The target is a PilZ domain-containing protein.

Target sequence: MWACVMRQFIRHPIEIPLEYQLLDPPSDLGVTDMKNVSVGGLCFSTGKRLTPGQRIQISIGVCEPSFQTVGEVMWCRTHEKGFETGISFNDNKQAYAVRMVEQVCHIHQYRQQVLADEQRELSVAEAAQEWIARYAADFPAWDELSQEDKH

Starting minibinder sequence: NEEEEEEVEELESLFKKAEKAYRNSSSDDSKDNFFEILMVLVKAAKAQYRRAKRNGASEEIIERLKKLIQEIYMAMLELIFGLQ

The two are predicted to dock like this:
């Protein structure tokens, strides 16, 4: 039962700030939250329509200094009161590093869960060690999709 | 068996060598090179882990592979995100 609950947490990472800026031509900075990651891409909400083919810089504040990378807009569709935008990365190292942001999110969720359920206060490093020990064998490789990524 | 043990030892050795090379390097590219090596090693280690489980390898072999996979992922997290 706990394994099923943990997989659901992996599916929906807690709000992680994501900043983006188009490059050609440069746009104003946009701020949003990461929604989903995949083998080669990332999906998030935008307030404006973005055009497929545009290059886009991403900054994700899960660490200091923030993780930064450049992708390409693949699609953009209306969703609720705004848009949902998908981007792709052209370098496997880059794409895999973005997917590891998801693991950092799960580590923070795990830390919060352990505090709430067990009243154990873990450092980030301690939570990472426990999370990795429990779940690393089930992590997708850089060329695989997880069950969550299939949503 | 002896072949599975040799494969595990080779992967463990490659990881240790890559770690040492990174620690001793002052190259501008050392971080990217190390991450790329870690990506290759973790894929190989996971493939070996899956094969070892399918083939009913000893618990010792299974645990060594799990530990290696954990160490590689921890190294990736430290390298990219600086988790302390």
């Amino acid at each position: 039962m706990w394994a099923c609950v943990m997989r659901q947490f992996i599916r929906h990472p807690i709000e992680i700030p994501l900043e983006y800026q188009l490059l050609d031509p440069p746009s104003d900075l946009g701020v949003t939250d990461m929604k989903n990651v995949s083998v080669g891409g990332l999906c998030f909400s935008t307030g404006k329509r973005l055009t497929p083919g545009q290059r886009i810089q991403i900054s994700i504040g899960v660490c200091e200094p923030s993780f930064q990378t450049v992708g390409e807009v693949m699609w953009c569709r209306t969703h609720e009161k705004g848009f949902e935008t998908g981007i792709s990365f052209n370098d496997n190292k880059q794409a895999y590093a973005v997917r590891m942001v998801e693991q950092v999110c799960h580590i923070h969720q795990y830390r919060q869960q352990v505090l709430a359920d067990e009243q154990r206060e873990l450092s980030v490093a301690e939570a990472a060690q426990e999370w990795i020990a429990r779940y690393a064998a089930d992590f997708p490789a850089w060329d695989e999709l997880s069950q969550e990524d299939k949503h | 068996n002896e072949e599975e043990e040799e494969e595990v030892e080779e992967l463990e050795s490659l990881f240790k060598k890559a770690e040492k090379a990174y620690r001793n390097s002052s190259s501008d590219d050392s971080k990217d090179n190390f991450f790329e090596i870690l990506m290759v090693l973790v894929k190989a280690a996971k493939a070996q882990y899956r094969r070892a489980k399918r083939n009913g390898a000893s618990e010792e072999i299974i645990e060594r592979l799990k530990k290696l996979i954990q160490e590689i992922y921890m190294a990736m997290l430290e390298l990219i995100f600086g988790l302390q």

All structures and binding effects here are computed estimates that only experiments could confirm.

## Trial 1

The first swaps were E36A+K43V+Q70I+F81I. The binder's Glu36 and Lys43 formed salt bridges with target Lys93 and Asp143, Gln70 hydrogen-bonded to the target's Ala133 backbone, and Phe81 sat among target Val62, Cys63, Phe67, Met100, Val101 and Val104.

Predicted binding was weaker. All three polar links disappeared, and Ile81 reached only Cys63 and Val104 of that hydrophobic patch. Either loss could have contributed.

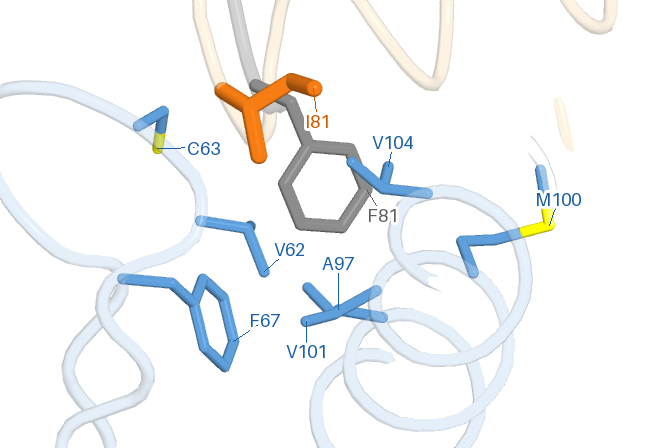
F81I near target Cys63, Phe67 and Val104, with the old side chain gray, the new one orange and target residues blue. Dashes in these pictures mark polar contacts in a single prediction; the text counts only contacts that most of the models share.

## Trial 2

D32W+Y73P+M74V came next. Binder Asp32 grazed target Lys93. In the binder's third helix, Tyr73 hydrogen-bonded to target Tyr96 and touched Ile132, Ala136 and Phe139, while Met74 covered target Ala128, Gln129 and Ile132.

The variant was predicted to bind far worse and could not be placed reliably. Proline disrupts helical hydrogen bonding, making it a natural suspect.

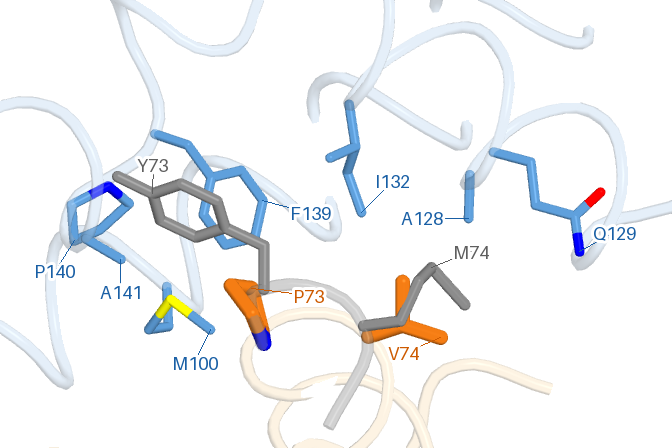
Y73P+M74V near target Ala128, Ile132 and Phe139.

## Trial 3

Y73M alone replaced the binder ring that linked target Tyr96 with the patch around Ile132.

The modelled interface deteriorated sharply, leaving no dependable binding position. Methionine has neither ring nor hydroxyl, and this version of the binder apparently needed one or both.

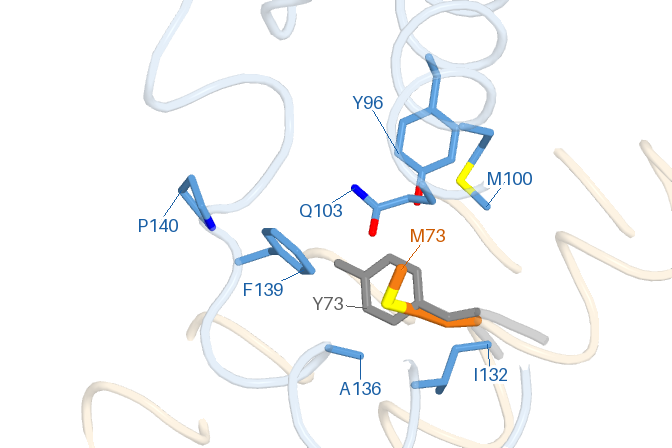
Y73M near target Tyr96, Ile132 and Phe139.

## Trial 4

R50A+L77R+F81E changed binder Arg50, salt-bridged to target Glu144, along with Leu77, which lay against target Met100 and Ile132, and Phe81 in its hydrophobic patch.

By the model, binding became far less likely, and no convincing complex formed. Burying two charges against nonpolar surface was probably costly.

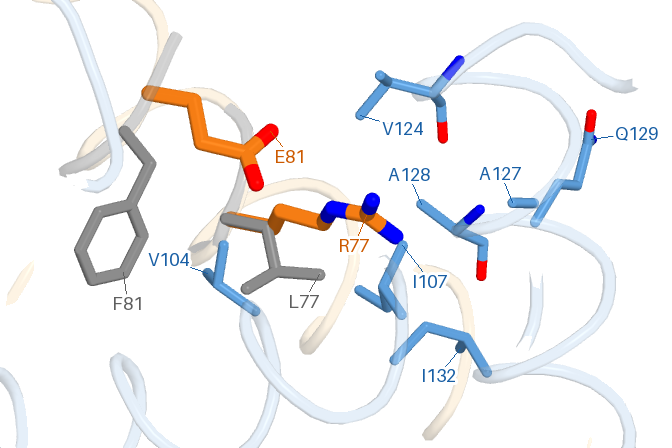
F81E+L77R overlaid on the earlier pose, near target Val104, Ile107 and Ile132.

## Trial 5

F35L+Q70A+Y73M+L83I involved binder Phe35, which touched target Lys93, Tyr96 and Met100, the hydrogen-bonding Gln70 and Tyr73, and loop residue Leu83, which skimmed target Ile107, Val124 and Ala128.

This combination outperformed the start in silico and became the best design so far. Ile83 settled against target Val104, Val124 and Ala125, and binder Ile80 gained target Ala97. Leu35 kept only Lys93, Met73 held Ile132 and Ala136, and both hydrogen bonds went, as did the Arg50 salt bridge. Better seating of the binder's end may have compensated. Since Y73M alone had been very damaging, its effect evidently depended on the accompanying swaps.

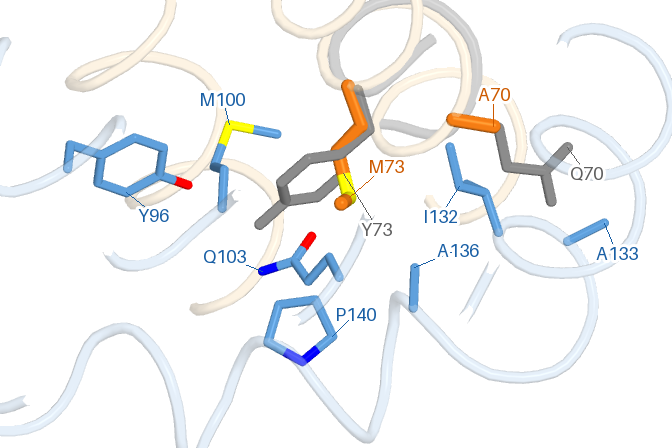
Y73M+Q70A near target Tyr96, Ile132 and Ala133.

## Trial 6

L14I+K16E+A70D altered Leu14 and Lys16 in the binder's first helix, neither in steady contact with the target, and Ala70, which brushed target Ile132.

Predicted binding was much weaker, with no trustworthy placement. Aspartate favors helices less than alanine and would have put a charge beside Ile132, though the first-helix swaps might also have disturbed the fold.

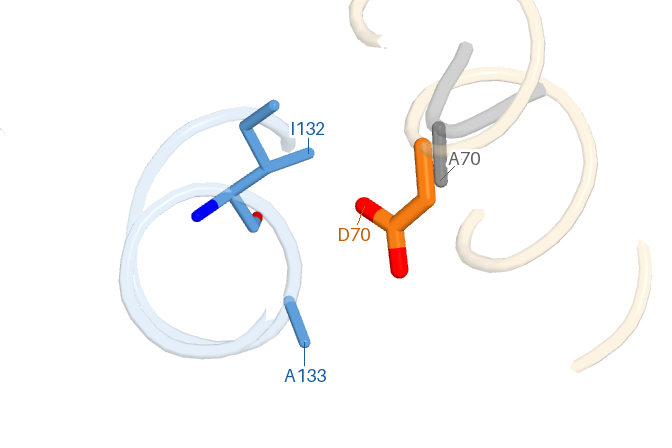
A70D beside target Ile132 and Ala133.

## Trial 7

In K43E+K53E+M73K, the outgoing binder residues were Lys43, now just grazing target Glu144, Lys53, paired with target Asp138, and Met73, resting on target Ile132 and Ala136.

The variant underperformed the best design so far in silico. Glu43 hydrogen-bonded to target Tyr96 and Lys73 touched Ile132 and Phe139, but Glu53 lost steady contact. Two new acids near an acidic target stretch, plus a charge on hydrophobic surface, plausibly outweighed the new bond.

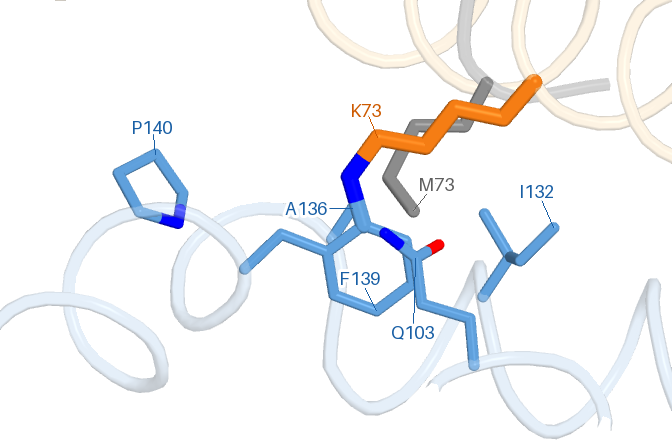
M73K near target Ile132, Ala136 and Phe139.

## Trial 8

V42Q+R50F+I69L replaced three lightly engaged binder residues: Val42 by target Tyr96, Arg50 by Ala141 and Ile69 by Ala137.

The modelled interface improved, and all three swaps were carried forward. Leu69 rested firmly on target Ala137, Phe50 brushed it, and Gln42 lightly touched Tyr96 and the target loop from Phe139 to Trp142. Binder Met39 gained target Trp142 and Lys43 gained Ala141 and Asp143, although Glu36 lost its salt bridge. A closer fit along that loop may explain the gain.

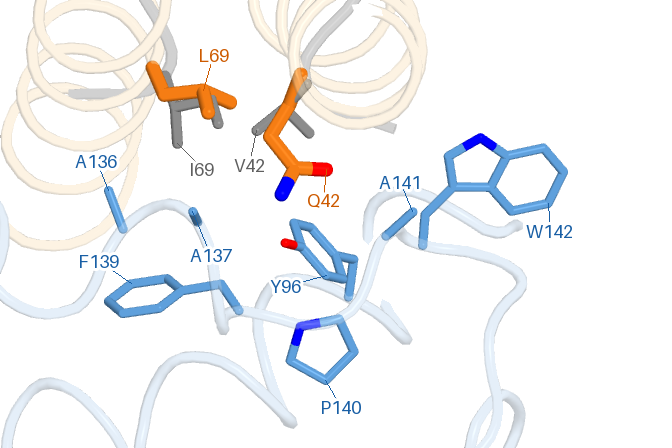
V42Q+I69L near target Tyr96, Ala137 and Phe139 through Trp142.

## Trial 9

L77F was a single swap in the binder's third helix, where leucine touched target Met100 and Ile132.

Predicted binding was stronger, making this the best design so far. Phe77 kept both partners and added target Gln103, Val104, Ile107 and Phe139. Elsewhere, binder Gln42 gained a hydrogen bond to the target's Pro140 backbone, while Met73 and Ile83 slipped off Met100 and Val104, respectively. The ring seems to have filled a mostly hydrophobic hollow between target helices that leucine left partly empty.

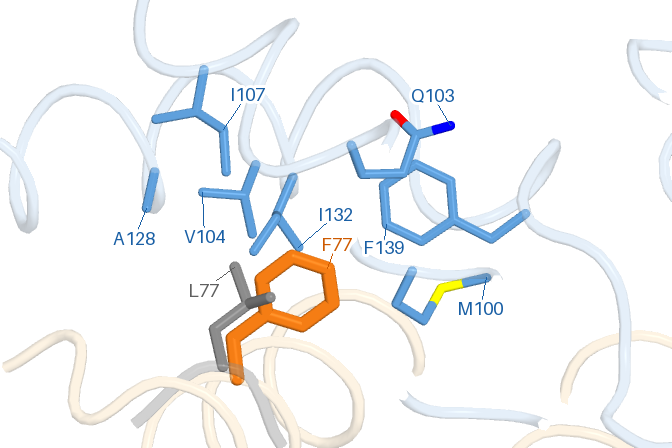
L77F among target Met100, Val104, Ile107, Ile132 and Phe139.

## Trial 10

K43Y+K46V+M73V changed binder Lys43, salt-bridged to target Asp143, and Lys46, which paired with target Glu144 and hydrogen-bonded to the Phe139 backbone. Met73 lay on target Ile132, Ala136 and Phe139.

The variant was far less likely to bind, by the model, which could not position it with confidence. Removing both positive charges facing the acidic loop probably hurt, and valine is also a poor helix former.

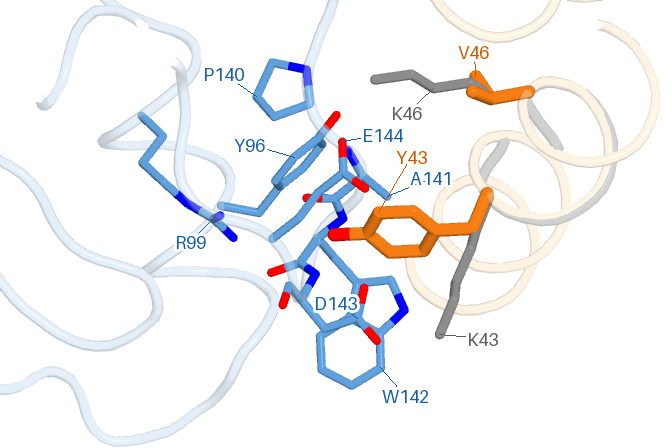
K43Y+K46V overlaid on the earlier pose, near target Pro140, Asp143 and Glu144.

## Trial 11

Q42S+K43L+A70L swapped binder Gln42, hydrogen-bonded to the backbone of target Phe139 and Pro140, along with the Asp143 partner Lys43, and Ala70, which sat against target Ile132.

It was predicted to bind much worse, and its placement was uncertain. Serine was probably too short to reach the loop, Leu43 could not form a salt bridge, and Leu70 may have crowded Ile132.

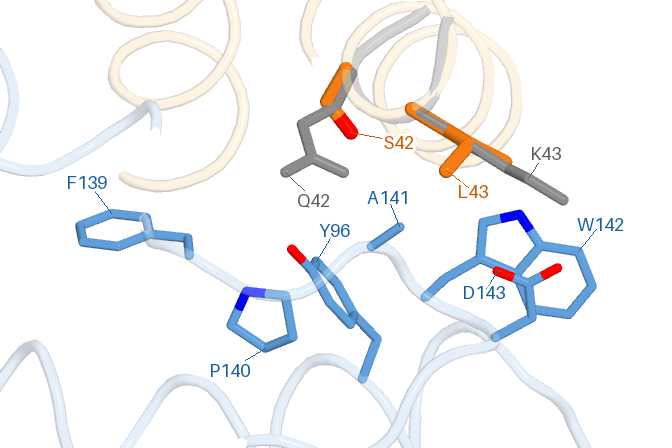
K43L+Q42S overlaid on the earlier pose, near target Phe139, Pro140 and Asp143.

## Trial 12

V8A+A70D+M73Y+F77M involved binder Val8, which had no steady target contact, and Ala70, Met73 and Phe77, all touching target Ile132.

The modelled interface deteriorated greatly. Asp70 still met Ile132 and Tyr73 added target Met100, but Met77 kept only Met100, Val104 and Ile107, and binder Gln42 lost both backbone bonds. An underfilled hollow and a charge beside Ile132 were plausible causes.

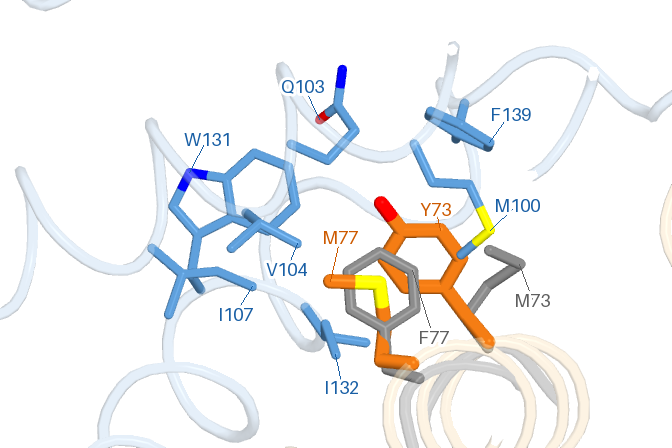
F77M+M73Y near target Met100, Ile107, Ile132 and Phe139.

## Trial 13

K46L replaced only the second-helix binder lysine that linked to target Glu144 and the Phe139 backbone.

Predicted binding was far weaker, and no reliable complex emerged. Leucine suits a helix but can make neither polar link, so this isolated swap suggested that Lys46 anchored the target loop.

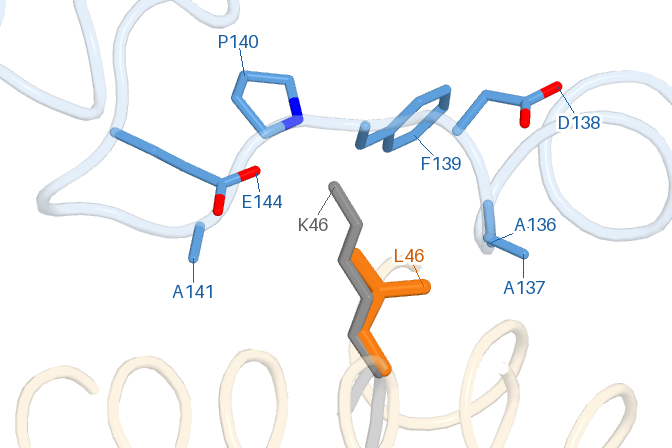
K46L overlaid on the earlier pose, near target Phe139 and Glu144.

## Trial 14

K16R+E36S+I80L covered binder Lys16, without a steady partner, Glu36, again salt-bridged to target Lys93, and Ile80, against target Phe67 and Ala97.

Predicted binding was essentially unchanged, and the swaps were not kept. Leu80 retained only Ala97. Ser36 hydrogen-bonded to Lys93, and binder Asp32 took over the salt bridge, though it came close to the like-charged target Asp91. That handover may have cushioned the loss of Glu36.

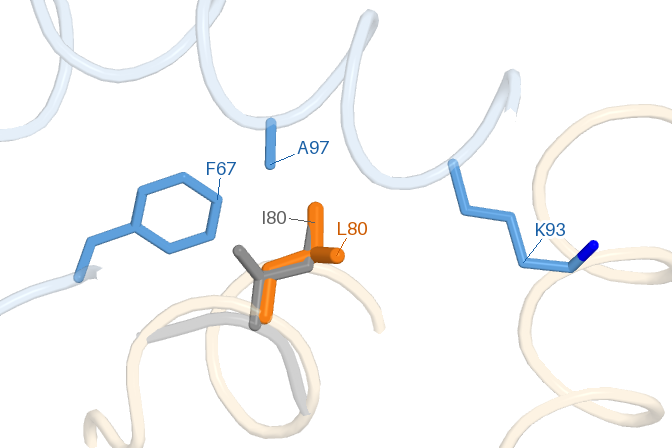
I80L near target Phe67, Lys93 and Ala97.

## Trial 15

With L35K+M74V+F77M+I83L, the binder gave up Leu35 by target Lys93, Met74 over target Ala128, Gln129 and Ile132, Phe77 in the hollow, and Ile83 on target Val124 and Ala125.

The variant underperformed by a wide margin in silico. Lys35 lost steady contact, perhaps repelled by Lys93. Val74 touched only target Ala125, Met77 only Val104 and Val124, and Leu83 merely skimmed Val124. The third helix appeared to have lost much of its hydrophobic grip.

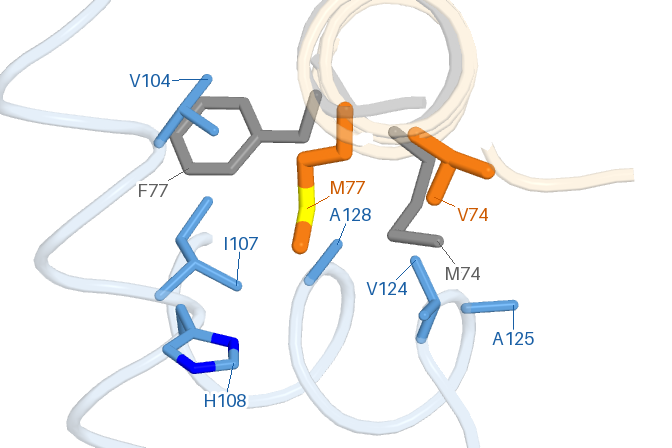
F77M+M74V near target Val104, Val124 and Ala125, with the old binder overlaid on the new pose.

## Trial 16

E36D+K43R+L69I kept each binder residue's chemical class. Glu36 and Lys43 paired with target Lys93 and Asp143, and Leu69 touched target Ala137.

The result was predicted to bind far worse. Both salt bridges survived and Ile69 added target Ala136. Arg43 lost target Ala141, binder Asp32 and Met39 left target Lys93 and Asn92, and Gln42 traded its Phe139 bond for one to Tyr96. These modest shifts did not explain so large a drop.

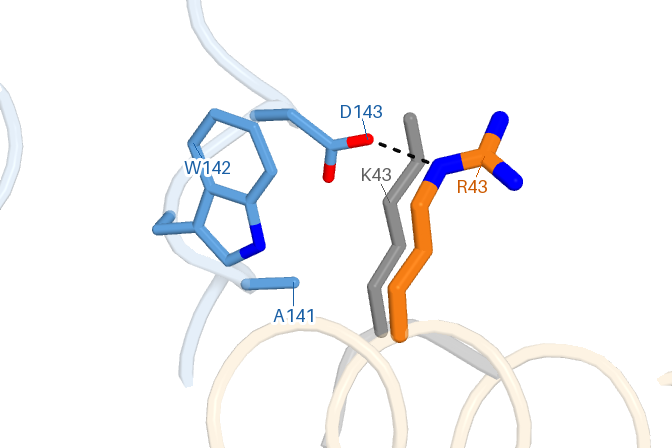
K43R near target Ala141, Trp142 and Asp143.

## Trial 17

K43S+K46Q+A70L+F81L altered both binder lysines facing target Asp143 and Glu144, Ala70 beside target Ile132, and Phe81 in the patch around target Phe67.

Binding became much less likely, by the model, with no credible arrangement of the pair. Neutral polar side chains could not replace the salt bridges, and Leu81 probably covered less of the patch.

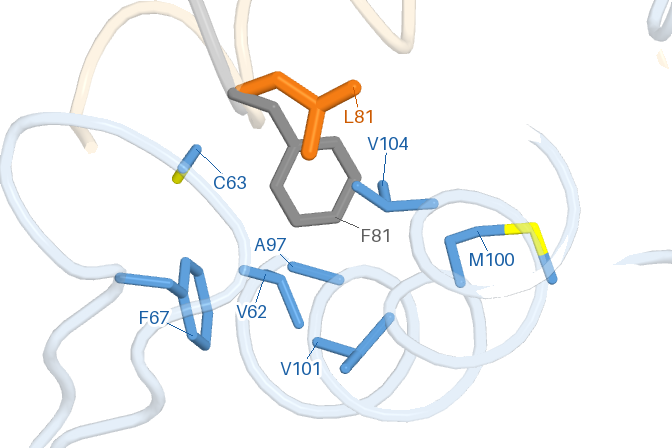
F81L overlaid on the earlier pose, near target Cys63, Phe67 and Val104.

## Trial 18

M39L+K46E+Y49D+I83L changed binder Met39, which touched target Asn92, Lys93, Tyr96 and Trp142, plus the Glu144 partner Lys46, Tyr49 on target Ala137, and Ile83 by target Val124 and Ala125.

Predicted binding was much weaker, and the binder's position was unresolved. Glu46 and Asp49 would both have presented negative charge to an acidic loop, making repulsion a likely contributor.

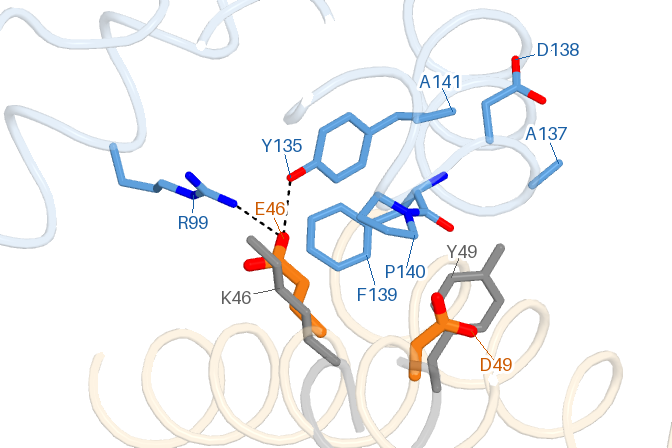
K46E+Y49D near target Ala137, Asp138 and Phe139.

## What the predictions favor

The best design overall came from trial 9 and carried F35L+V42Q+R50F+I69L+Q70A+Y73M+L77F+L83I. It was predicted to bind far better than the start, with a confidently modelled interface.

Final sequence: NEEEEEEVEELESLFKKAEKAYRNSSSDDSKDNFLEILMVLQKAAKAQYFRAKRNGASEEIIERLKKLLAEIMMAMFELIFGIQ

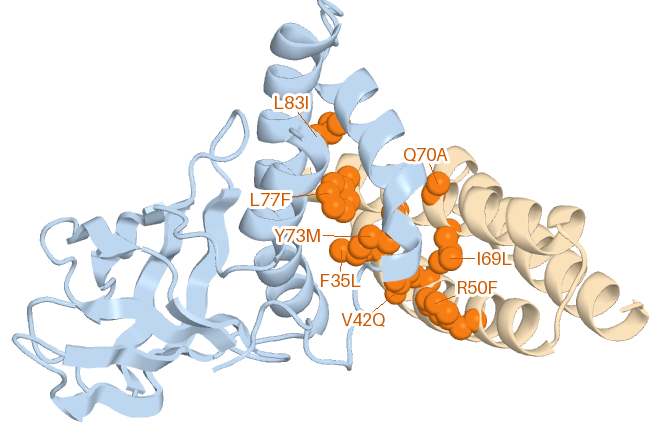
The final complex, with the target pale blue, the binder pale orange and side chains differing from the start as orange spheres.

On the binder's third helix, the predictions favor broad hydrophobic coverage. Phenylalanine at 77, the only improvement isolated by a single swap, fills the hollow between target Met100, Val104, Ile107 and Ile132. Phe81 covers the patch around target Phe67, supported by Met74, Ile80 and the loop's Ile83. Position 70 fared best as alanine, while methionine at 73 helped form a better design only alongside other swaps.

On the second helix, they favor polar side chains that reach the target's acidic loop: Lys46 most clearly, with Lys43 for target Asp143 and Gln42 for the loop backbone. Binder Met39 spans target Tyr96 and Trp142, and an acid at 32 or 36 can pair with target Lys93.

The predictions argue against charges on the hydrophobic face, acids facing the loop, proline within a helix, and smaller side chains at 77 or 81. Most of those warnings rest on combined swaps, so the blame for any one residue remains uncertain.